# Point mutations in a minibinder against an endonuclease III domain-containing protein

The target was an endonuclease III domain-containing protein from Pseudomonadota, and the sequence used may cover just one domain of it.

Target sequence: MKPFLGRSKKSPVRPVKRVRITQPSPTEKPTFPRLYSALRDHYGQQDWWPGDSPFEVMVGAILTQNTAWSNVEKALANLVAADVLSLTHMLRLPEPDLAALIRPAGYFNLKARRLQNLCRWLHNCGGVMALSSWETGRLRDALLGVNGVGMETADDILLYALDRDVFVVDSYTRRFFARIGIIDGGDAYDSLRATVERELGGGARVFAQFHALIIAHGKALCRKKPLCDTCPLRSICAFVRASA

Starting binder, 72 residues: GPTAAEVLRPIQAETRELRAMRAAGRDPPLWRRRARRLLRWARRAEERYPEARDALNFYHVQRYLRRRLRSR

Structure prediction before any mutation:
């Protein structure tokens, strides 16, 4: 499907130059490394998903399901204050007590059950340190088998908690990739994830930065109603070209 | 020389102290100075002990501190 060029001869502001390509050129297609570099140059280093241990990050991945991060931080603060932000303490905590502590994150009865499921699984594996020897694909399959852990949550854990070379696709990612023109918008989750991993390269630390930069961009400029005039990717963006 | 676990233990202890200090709102300038020192310490430890299991904990301490030093 080619977006029909809505290029108008009339303009509210007269163009400074006469430049014309009537349709997008294949040679102007953005690449993942180019997107990463531009976002990194504009927004700087991201320290998204902070936690002082892998376990805290795993807990945060459950808590952030359908919830703003500021509320996750309140719930994490409660867990820290109660001295139950550890595998052994959380596993022993009665589910209603856990639900009360995580109330700020919302859906707290469901999330308390999901956290207990995750803790039980992790305990049976021998704790976080035992996971270091697992092959990433095996580990991902095991995480997906935990009730309450879907693909996005599993990949958040793999990437941010366990420093594994997997990318995370969320709604910010899909909106950005579709607008910039790097995907068609219908790609399956795993297909898109694998494509980013292969074409961007650089491993977990790069993938975490890219994912976090996309979120920062989606909140600052590439919003639902986007602020394209100041976008650092304006010159290679299919959405901008179609809107000109 | 010291093992990764022997190095990690005091780093984790300082992280807990800084976490408590921040939660109480005590002495933000002192907190920032100690946090920057701990960040350098954890980074050097990660470089010295690159085994994935040990490096993972040093890395997480760094990420936590960078976030808090960057915000407000």
């Amino acid at each position: 499907m080619k977006p029909f060029l809505g290029r108008s001869k009339k303009s509210p502001v007269r163009p400074v130059k006469r430049v014309r390509i009537t349709q997008p050129s294949p040679t102007e297609k953005p690449t993942f490394p180019r997107l990463y570099s531009a976002l990194r140059d504009h927004y700087g280093q991201q320290d998204w998903w902070p936690g002082d241990s892998p376990f805290e990050v795993m807990v945060g991945a459950i808590l952030t399901q359908n919830t703003a991060w500021s509320n996750v931080e309140k719930a994490l603060a409660n867990l820290v204050a109660a001295d139950v932000l550890s595998l052994t303490h959380m596993l022993r905590l009665p589910e209603p007590d856990l639900a009360a502590l995580i109330r700020p994150a919302g859906y707290f009865n469901l999330k308390a059950r999901r956290l207990q499921n995750l803790c039980r699984w992790l305990h049976n594996c021998g704790g976080v340190m035992a996971l270091s020897s697992w092959e990433t694909g095996r580990l991902r399959d095991a995480l997906l088998g935990v009730n309450g852990v879907g693909m996005e949550t599993a990949d958040d854990i793999l990437l941010y908690a366990l420093d594994r070379d997997v990318f995370v696709v969320d709604s910010y990612t899909r909106r950005f990739f579709a607008r910039i023109g790097i995907i068609d918008g219908g790609d399956a989750y795993d297909s898109l994830r694998a494509t980013v991993e292969r074409e961007l390269g650089g491993g977990a630390r790069v993938f975490a930065q890219f994912h976090a930069l996309i979120i920062a961009h989606g909140k600052a400029l590439c919003r639902k109603k986007p602020l394209c005039d100041t976008c650092p990717l304006r010159s290679i963006c299919a959405f901008v070209r179609a809107s000109a | 020389g010291p093992t990764a676990a022997e190095v990690l233990r005091p780093i984790q202890a300082e992280t807990r102290e800084l976490r408590a200090m921040r939660a109480a709102g005590r002495d933000p300038p002192l907190w920032r100075r100690r946090a920057r020192r701990l960040l350098r310490w954890a980074r050097r430890a990660e470089e010295r002990y690159p085994e994935a299991r040990d490096a993972l904990n040093f890395y997480h301490v760094q990420r936590y501190l960078r976030r808090r030093l960057r915000s407000r």

The site centred on a target loop running from D47 to S53, which mixes two aspartates with two tryptophans, a proline and a glycine. Nearby target helices added nonpolar residues such as P54, M129, A161 and L162, and charged ones such as E56 and R205. The binder faced this surface mainly with helix 3.

None of these binders was made or assayed, so all structures and outcomes are computed predictions. Each step put one mutation into the working design, meaning the best binder up to that point.

## Step 1: R67W

With the starting design as the baseline, R67W sharply lowered predicted affinity. The binder's R67, on helix 3, had rested against target W48 and P50, but the tryptophan variant could not be placed reliably on the target. A rigid indole may have been too bulky for that part of the loop. The mutation was dropped.

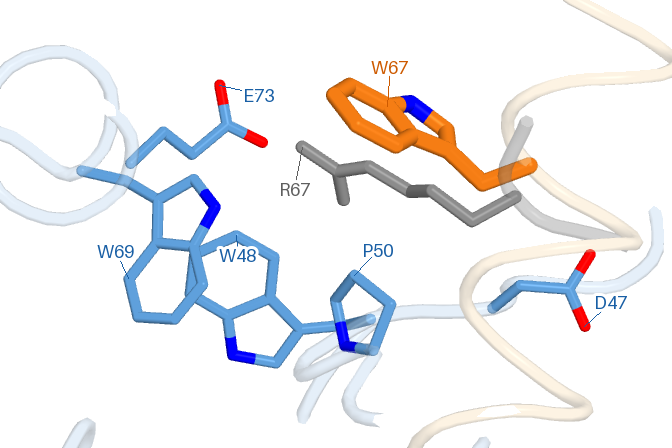
R67W, overlaid on the earlier design's pose near target D47, W48 and P50, with the old side chain in gray, the new one in orange and target residues in blue. Here and below, any dashes link polar atoms that lie close in one sampled model; the text counts only contacts that most of the models share.

## Step 2: R19D

After R19D, the binder was predicted to hold on far more loosely than the working design. From helix 1, R19 had formed salt bridges with target D52 and E56 and touched V80. Aspartate gave no dependable binding mode, probably because it removed both bridges and put a negative charge beside two others. R19 stayed.

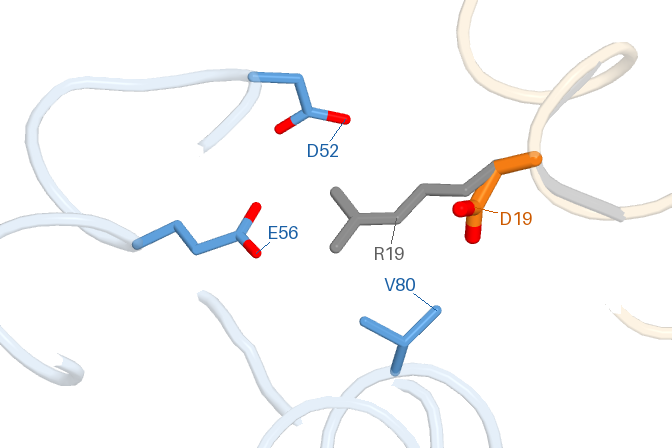
R19D, overlaid on the earlier design's pose, with target D52, E56 and V80.

## Step 3: H60M

Predicted affinity after H60M was greatly reduced. H60, on helix 3, had nestled among target D52, S53, P54 and A161 and hydrogen-bonded to the backbone of Y160 and A161. With methionine, the binder's placement became uncertain. I suspect a flexible, nonpolar chain could replace neither the ring's shape nor its polar nitrogens. The histidine was retained.

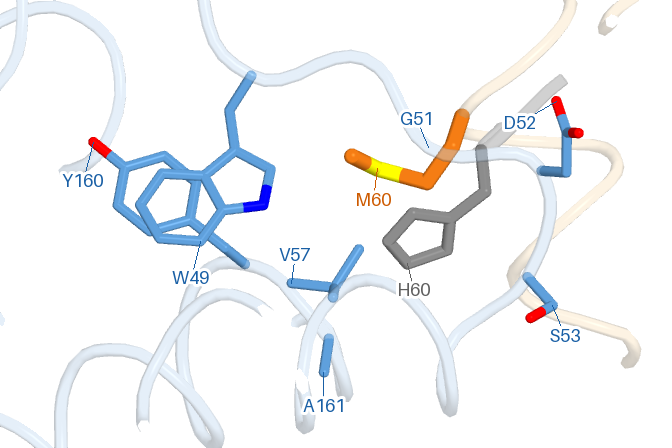
H60M among target residues including D52, S53, Y160 and A161.

## Step 4: R53P

With R53P installed, the design was expected to be a far superior binder. Arginine at this helix 3 position had contacted target M129, whereas proline touched both M129 and S132. Elsewhere, binder R68 gained a salt bridge to target E73, and binder H60 lost its hydrogen bond to the target's Y160 backbone.

Proline is often comfortable early in a helix, and it may have steadied this one while offering the methionine a compact nonpolar surface. R53P joined the working design.

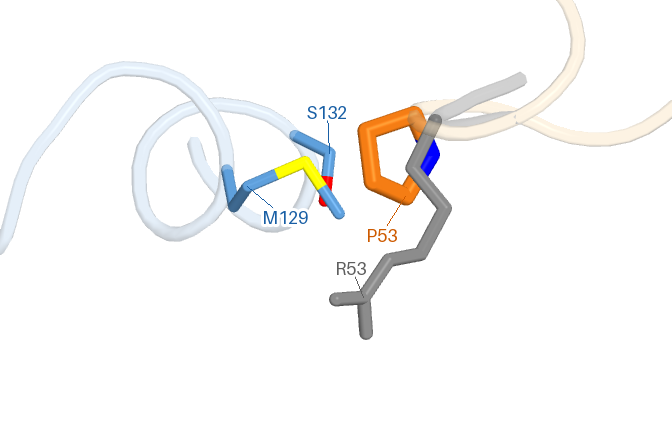
R53P beside target M129 and S132.

## Step 5: Y64I

For Y64I, the predicted outcome was a large loss of affinity. Y64, on helix 3, had lain across target P50, G51 and D52, and no convincing complex emerged with isoleucine. A flat ring can cover proline and the exposed backbone around a glycine, which a short, branched side chain probably could not. Y64 was kept.

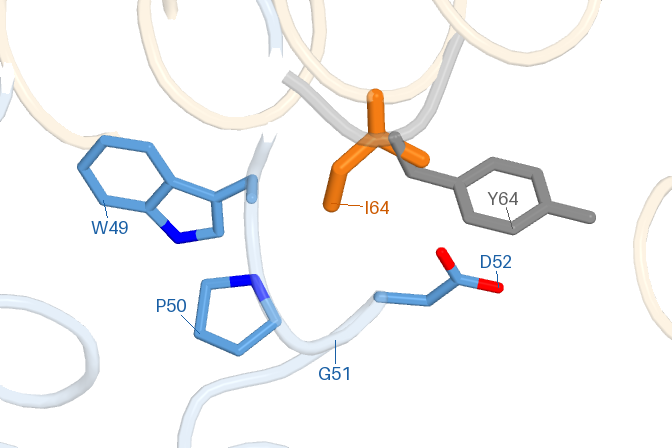
Y64I alongside target W49, P50, G51 and D52.

## Step 6: R63K

If I had to sum up the prediction for R63K in a word, it'd be better. R63, on helix 3, had touched target D47 and hydrogen-bonded to the backbone of W49 and Y160. Lysine gave up both bonds and lay against target D47 and W48.

Its slimmer chain may have fitted more easily while keeping a positive charge near the aspartate, though the contacts alone do not explain the gain. R63K was carried forward with R53P.

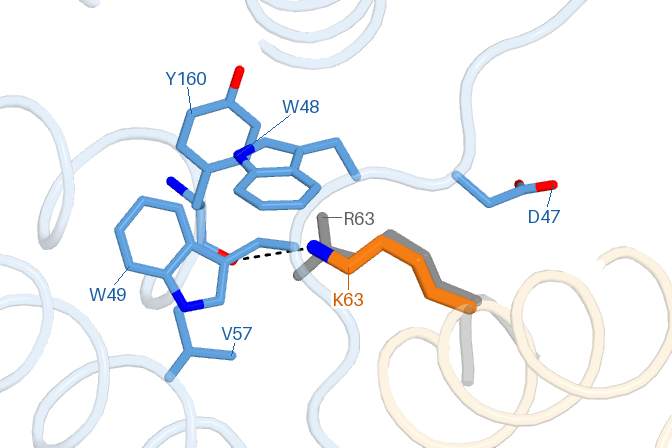
R63K with target D47, W48, W49 and Y160.

## Step 7: T15K

Relative to the working design, T15K lowered computed affinity a great deal. T15, on helix 1, had sat against target D52. Lysine next to an aspartate sounds attractive, yet the variant had no well-defined position on the target. The space may suit only a small side chain, and the threonine stayed.

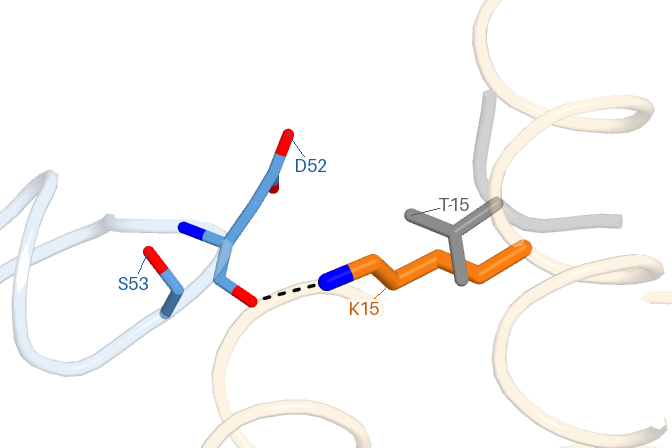
T15K near target D52 and S53.

## Step 8: H60G

After H60G, the binder's modelled grip was far looser than the working design's. By now this helix 3 histidine touched target D52, S53, P54, V57 and A161, with a hydrogen bond to the A161 backbone. Glycine yielded no trustworthy complex, presumably because it emptied that niche and perhaps also loosened the helix. It was not adopted.

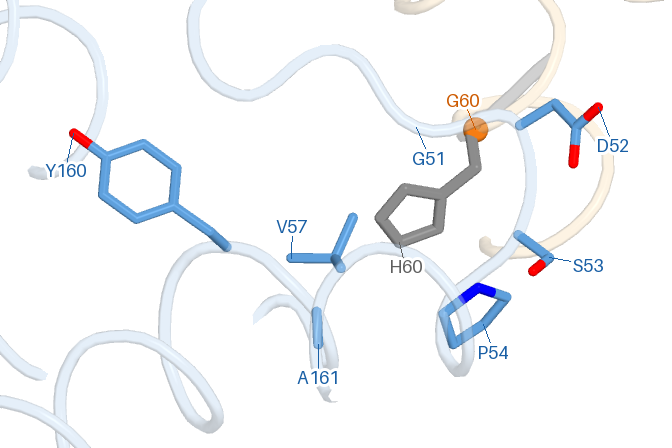
H60G, overlaid on the earlier design's pose, with target D52, S53, P54, V57 and A161.

## Step 9: N57L

Computed affinity after N57L was reduced. N57, on helix 3, had only grazed target D52, S53, P54 and M129. Leucine made fuller contact with P54 and M129, but binder K63 came away from target D47 and W48. The local gain seems to have cost a more useful fit farther along the helix, so N57 remained.

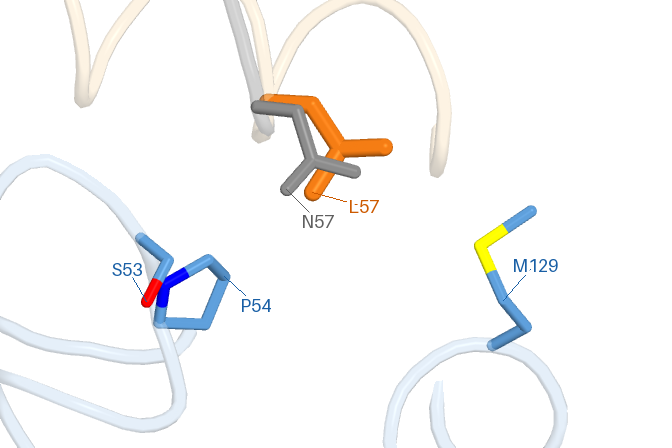
N57L with target S53, P54 and M129.

## Step 10: K63H

With K63H in place, the design was predicted to be a far inferior binder. Histidine kept lysine's contacts from helix 3 to target D47 and W48, added W49, and hydrogen-bonded to the backbone of both tryptophans. However, the whole binder shifted, breaking its E46 salt bridge to target R205 and its L56 contact with target P54.

Accommodating the ring apparently pulled other parts of the interface out of register. The working design kept K63.

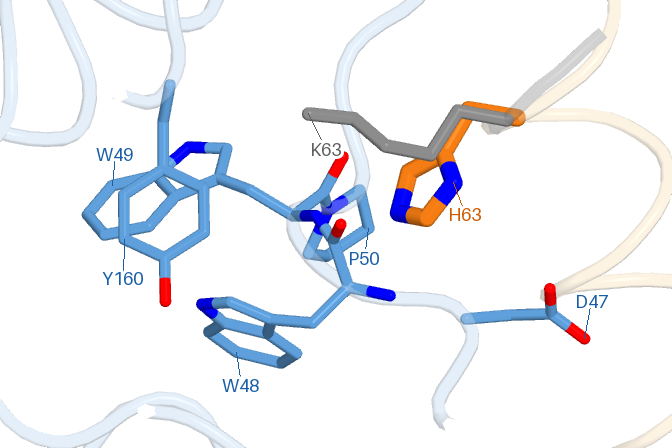
K63H beside target D47, W48, W49 and P50.

## Step 11: R67N

The predicted outcome for R67N was a gain of affinity. Arginine had leaned from helix 3 onto target W48 and P50. Asparagine instead touched D47 and P50 and hydrogen-bonded to the D47 backbone, while binder Y64 picked up contact with target P50.

A short polar side chain plausibly let the helix settle against the loop, which would also fit tryptophan's poor showing here. R67N was added to R53P + R63K.

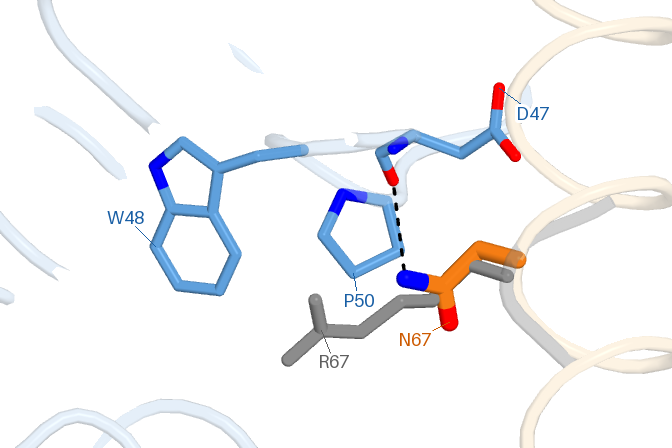
R67N with target D47, W48 and P50.

## Step 12: T15H

Summed up briefly, the prediction for T15H was much worse. Like threonine, histidine on helix 1 touched target D52. But binder R19 lost its close packing against that aspartate, and binder R68 lost contact with target P50. As with lysine, the larger side chain may have crowded the interface, and T15 was left in place.

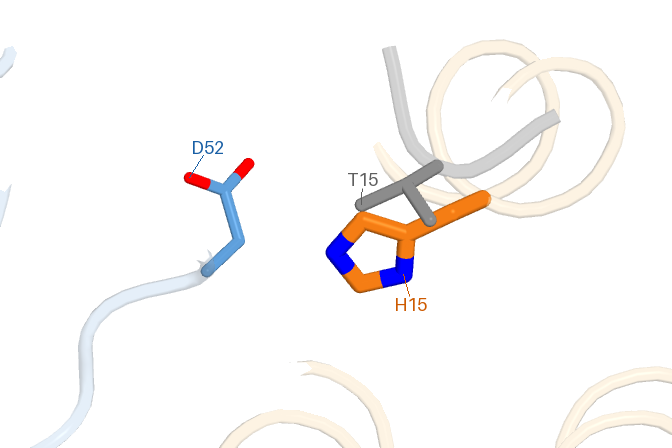
T15H next to target D52.

## Step 13: R68P

Taking the working design as the baseline, R68P steeply lowered expected affinity. R68, on helix 3, had touched target P50 and formed a salt bridge with E73, while proline made no lasting target contact. Binder Y64 and N67 also lost target P50, and binder R19 no longer nestled against target D52.

Besides removing a charge pair, a proline this late in the helix probably distorted the backbone. The mutation was discarded.

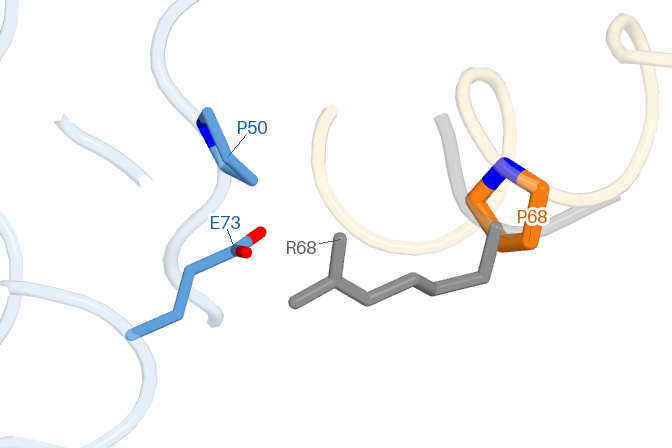
R68P with target P50 and E73.

## Step 14: Y59R

After Y59R, the binder was predicted to hold on about as tightly as the working design. Tyrosine on helix 3 had rested on target R205, and arginine instead formed a salt bridge with target D163. Binder L56 also reached D163. Binder H60 regained its bond to the target's Y160 backbone but left V57, and binder R68 parted from target P50. These trades seem to have cancelled out, and Y59 stayed.

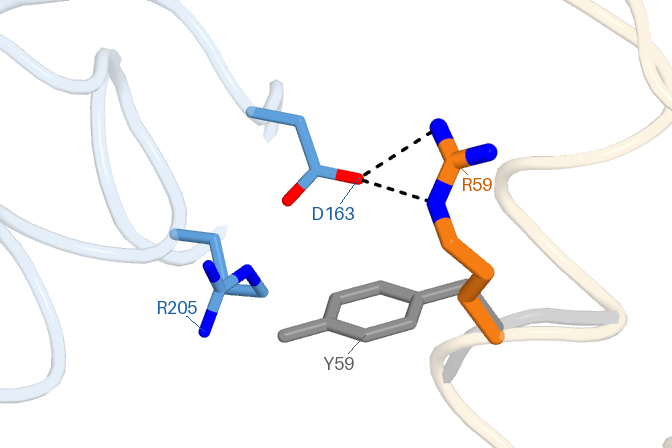
Y59R near target D163 and R205.

## Step 15: H60E

Modelled affinity after H60E was heavily reduced. Histidine had linked helix 3 to target D52, S53, P54, V57 and A161, whereas glutamate left the bound arrangement unresolved. It lacks the ring, cannot normally donate a side-chain hydrogen bond, and was probably repelled by target D52. H60 was again retained.

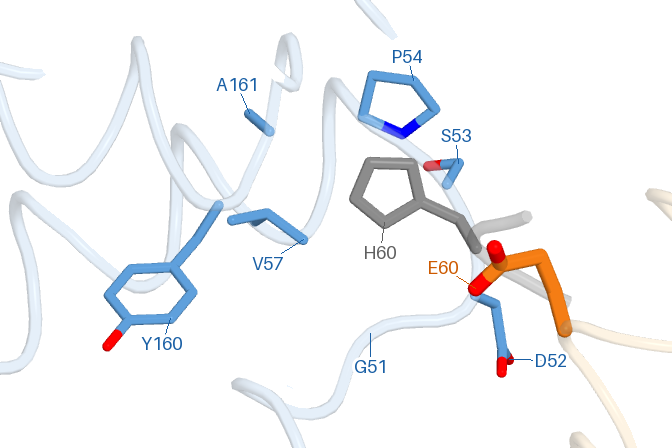
H60E among target D52, S53, P54, V57 and A161.

## Step 16: R19L

With R19L installed, the design was expected to be a much poorer binder. Arginine on helix 1 had lain against target D52 and paired with the charges of both D52 and E56. Leucine produced no reliable complex. Since a neutral residue fared badly here, as an acidic one had, the salt bridges themselves likely mattered. R19 was kept.

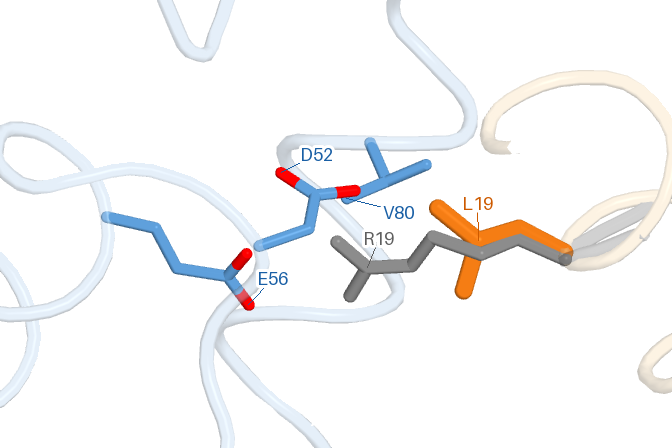
R19L, overlaid on the earlier design's pose, with target D52, E56 and V80.

## The final design

The best design in the series was R53P + R63K + R67N. It was predicted to bind far better than the start, and its interface was modelled with confidence.

Final sequence: GPTAAEVLRPIQAETRELRAMRAAGRDPPLWRRRARRLLRWARRAEERYPEAPDALNFYHVQKYLRNRLRSR

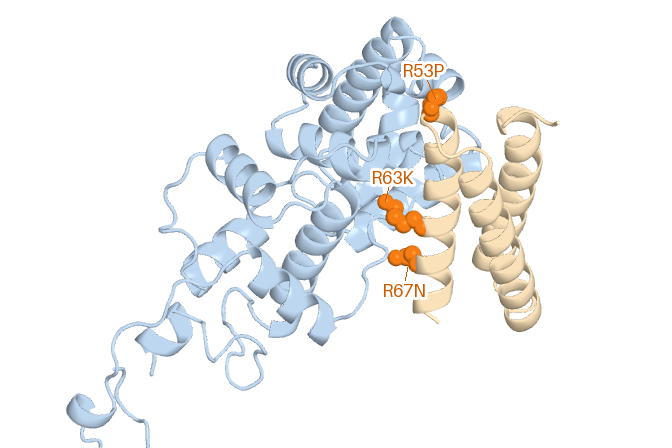
The whole final complex, with the target in pale blue, the binder in pale orange and the side chains changed by R53P + R63K + R67N as orange spheres.

## What this target wants from a binder

The predictions favored an interface built on three binder residues: H60 tucked between the target's loop and A161, an aromatic Y64 across target P50 to D52, and a positive R19 facing target D52 and E56. Salt bridges lined the edges, from binder R68 to target E73, binder R66 and R70 to target D47, and binder E46 to target R205, although only R68 among these was varied.

Around that core, they favored proline at binder position 53 against target M129 and S132, lysine at 63, a short polar asparagine at 67 and a small threonine at 15. Position 59 accepted tyrosine or arginine.

They argued against replacing binder H60, removing the positive charge at 19 or the ring at 64, and introducing larger residues at 15, tryptophan at 67 or proline at 68. They also disfavored leucine at 57 and histidine at 63, where better local contact came with losses elsewhere in the interface.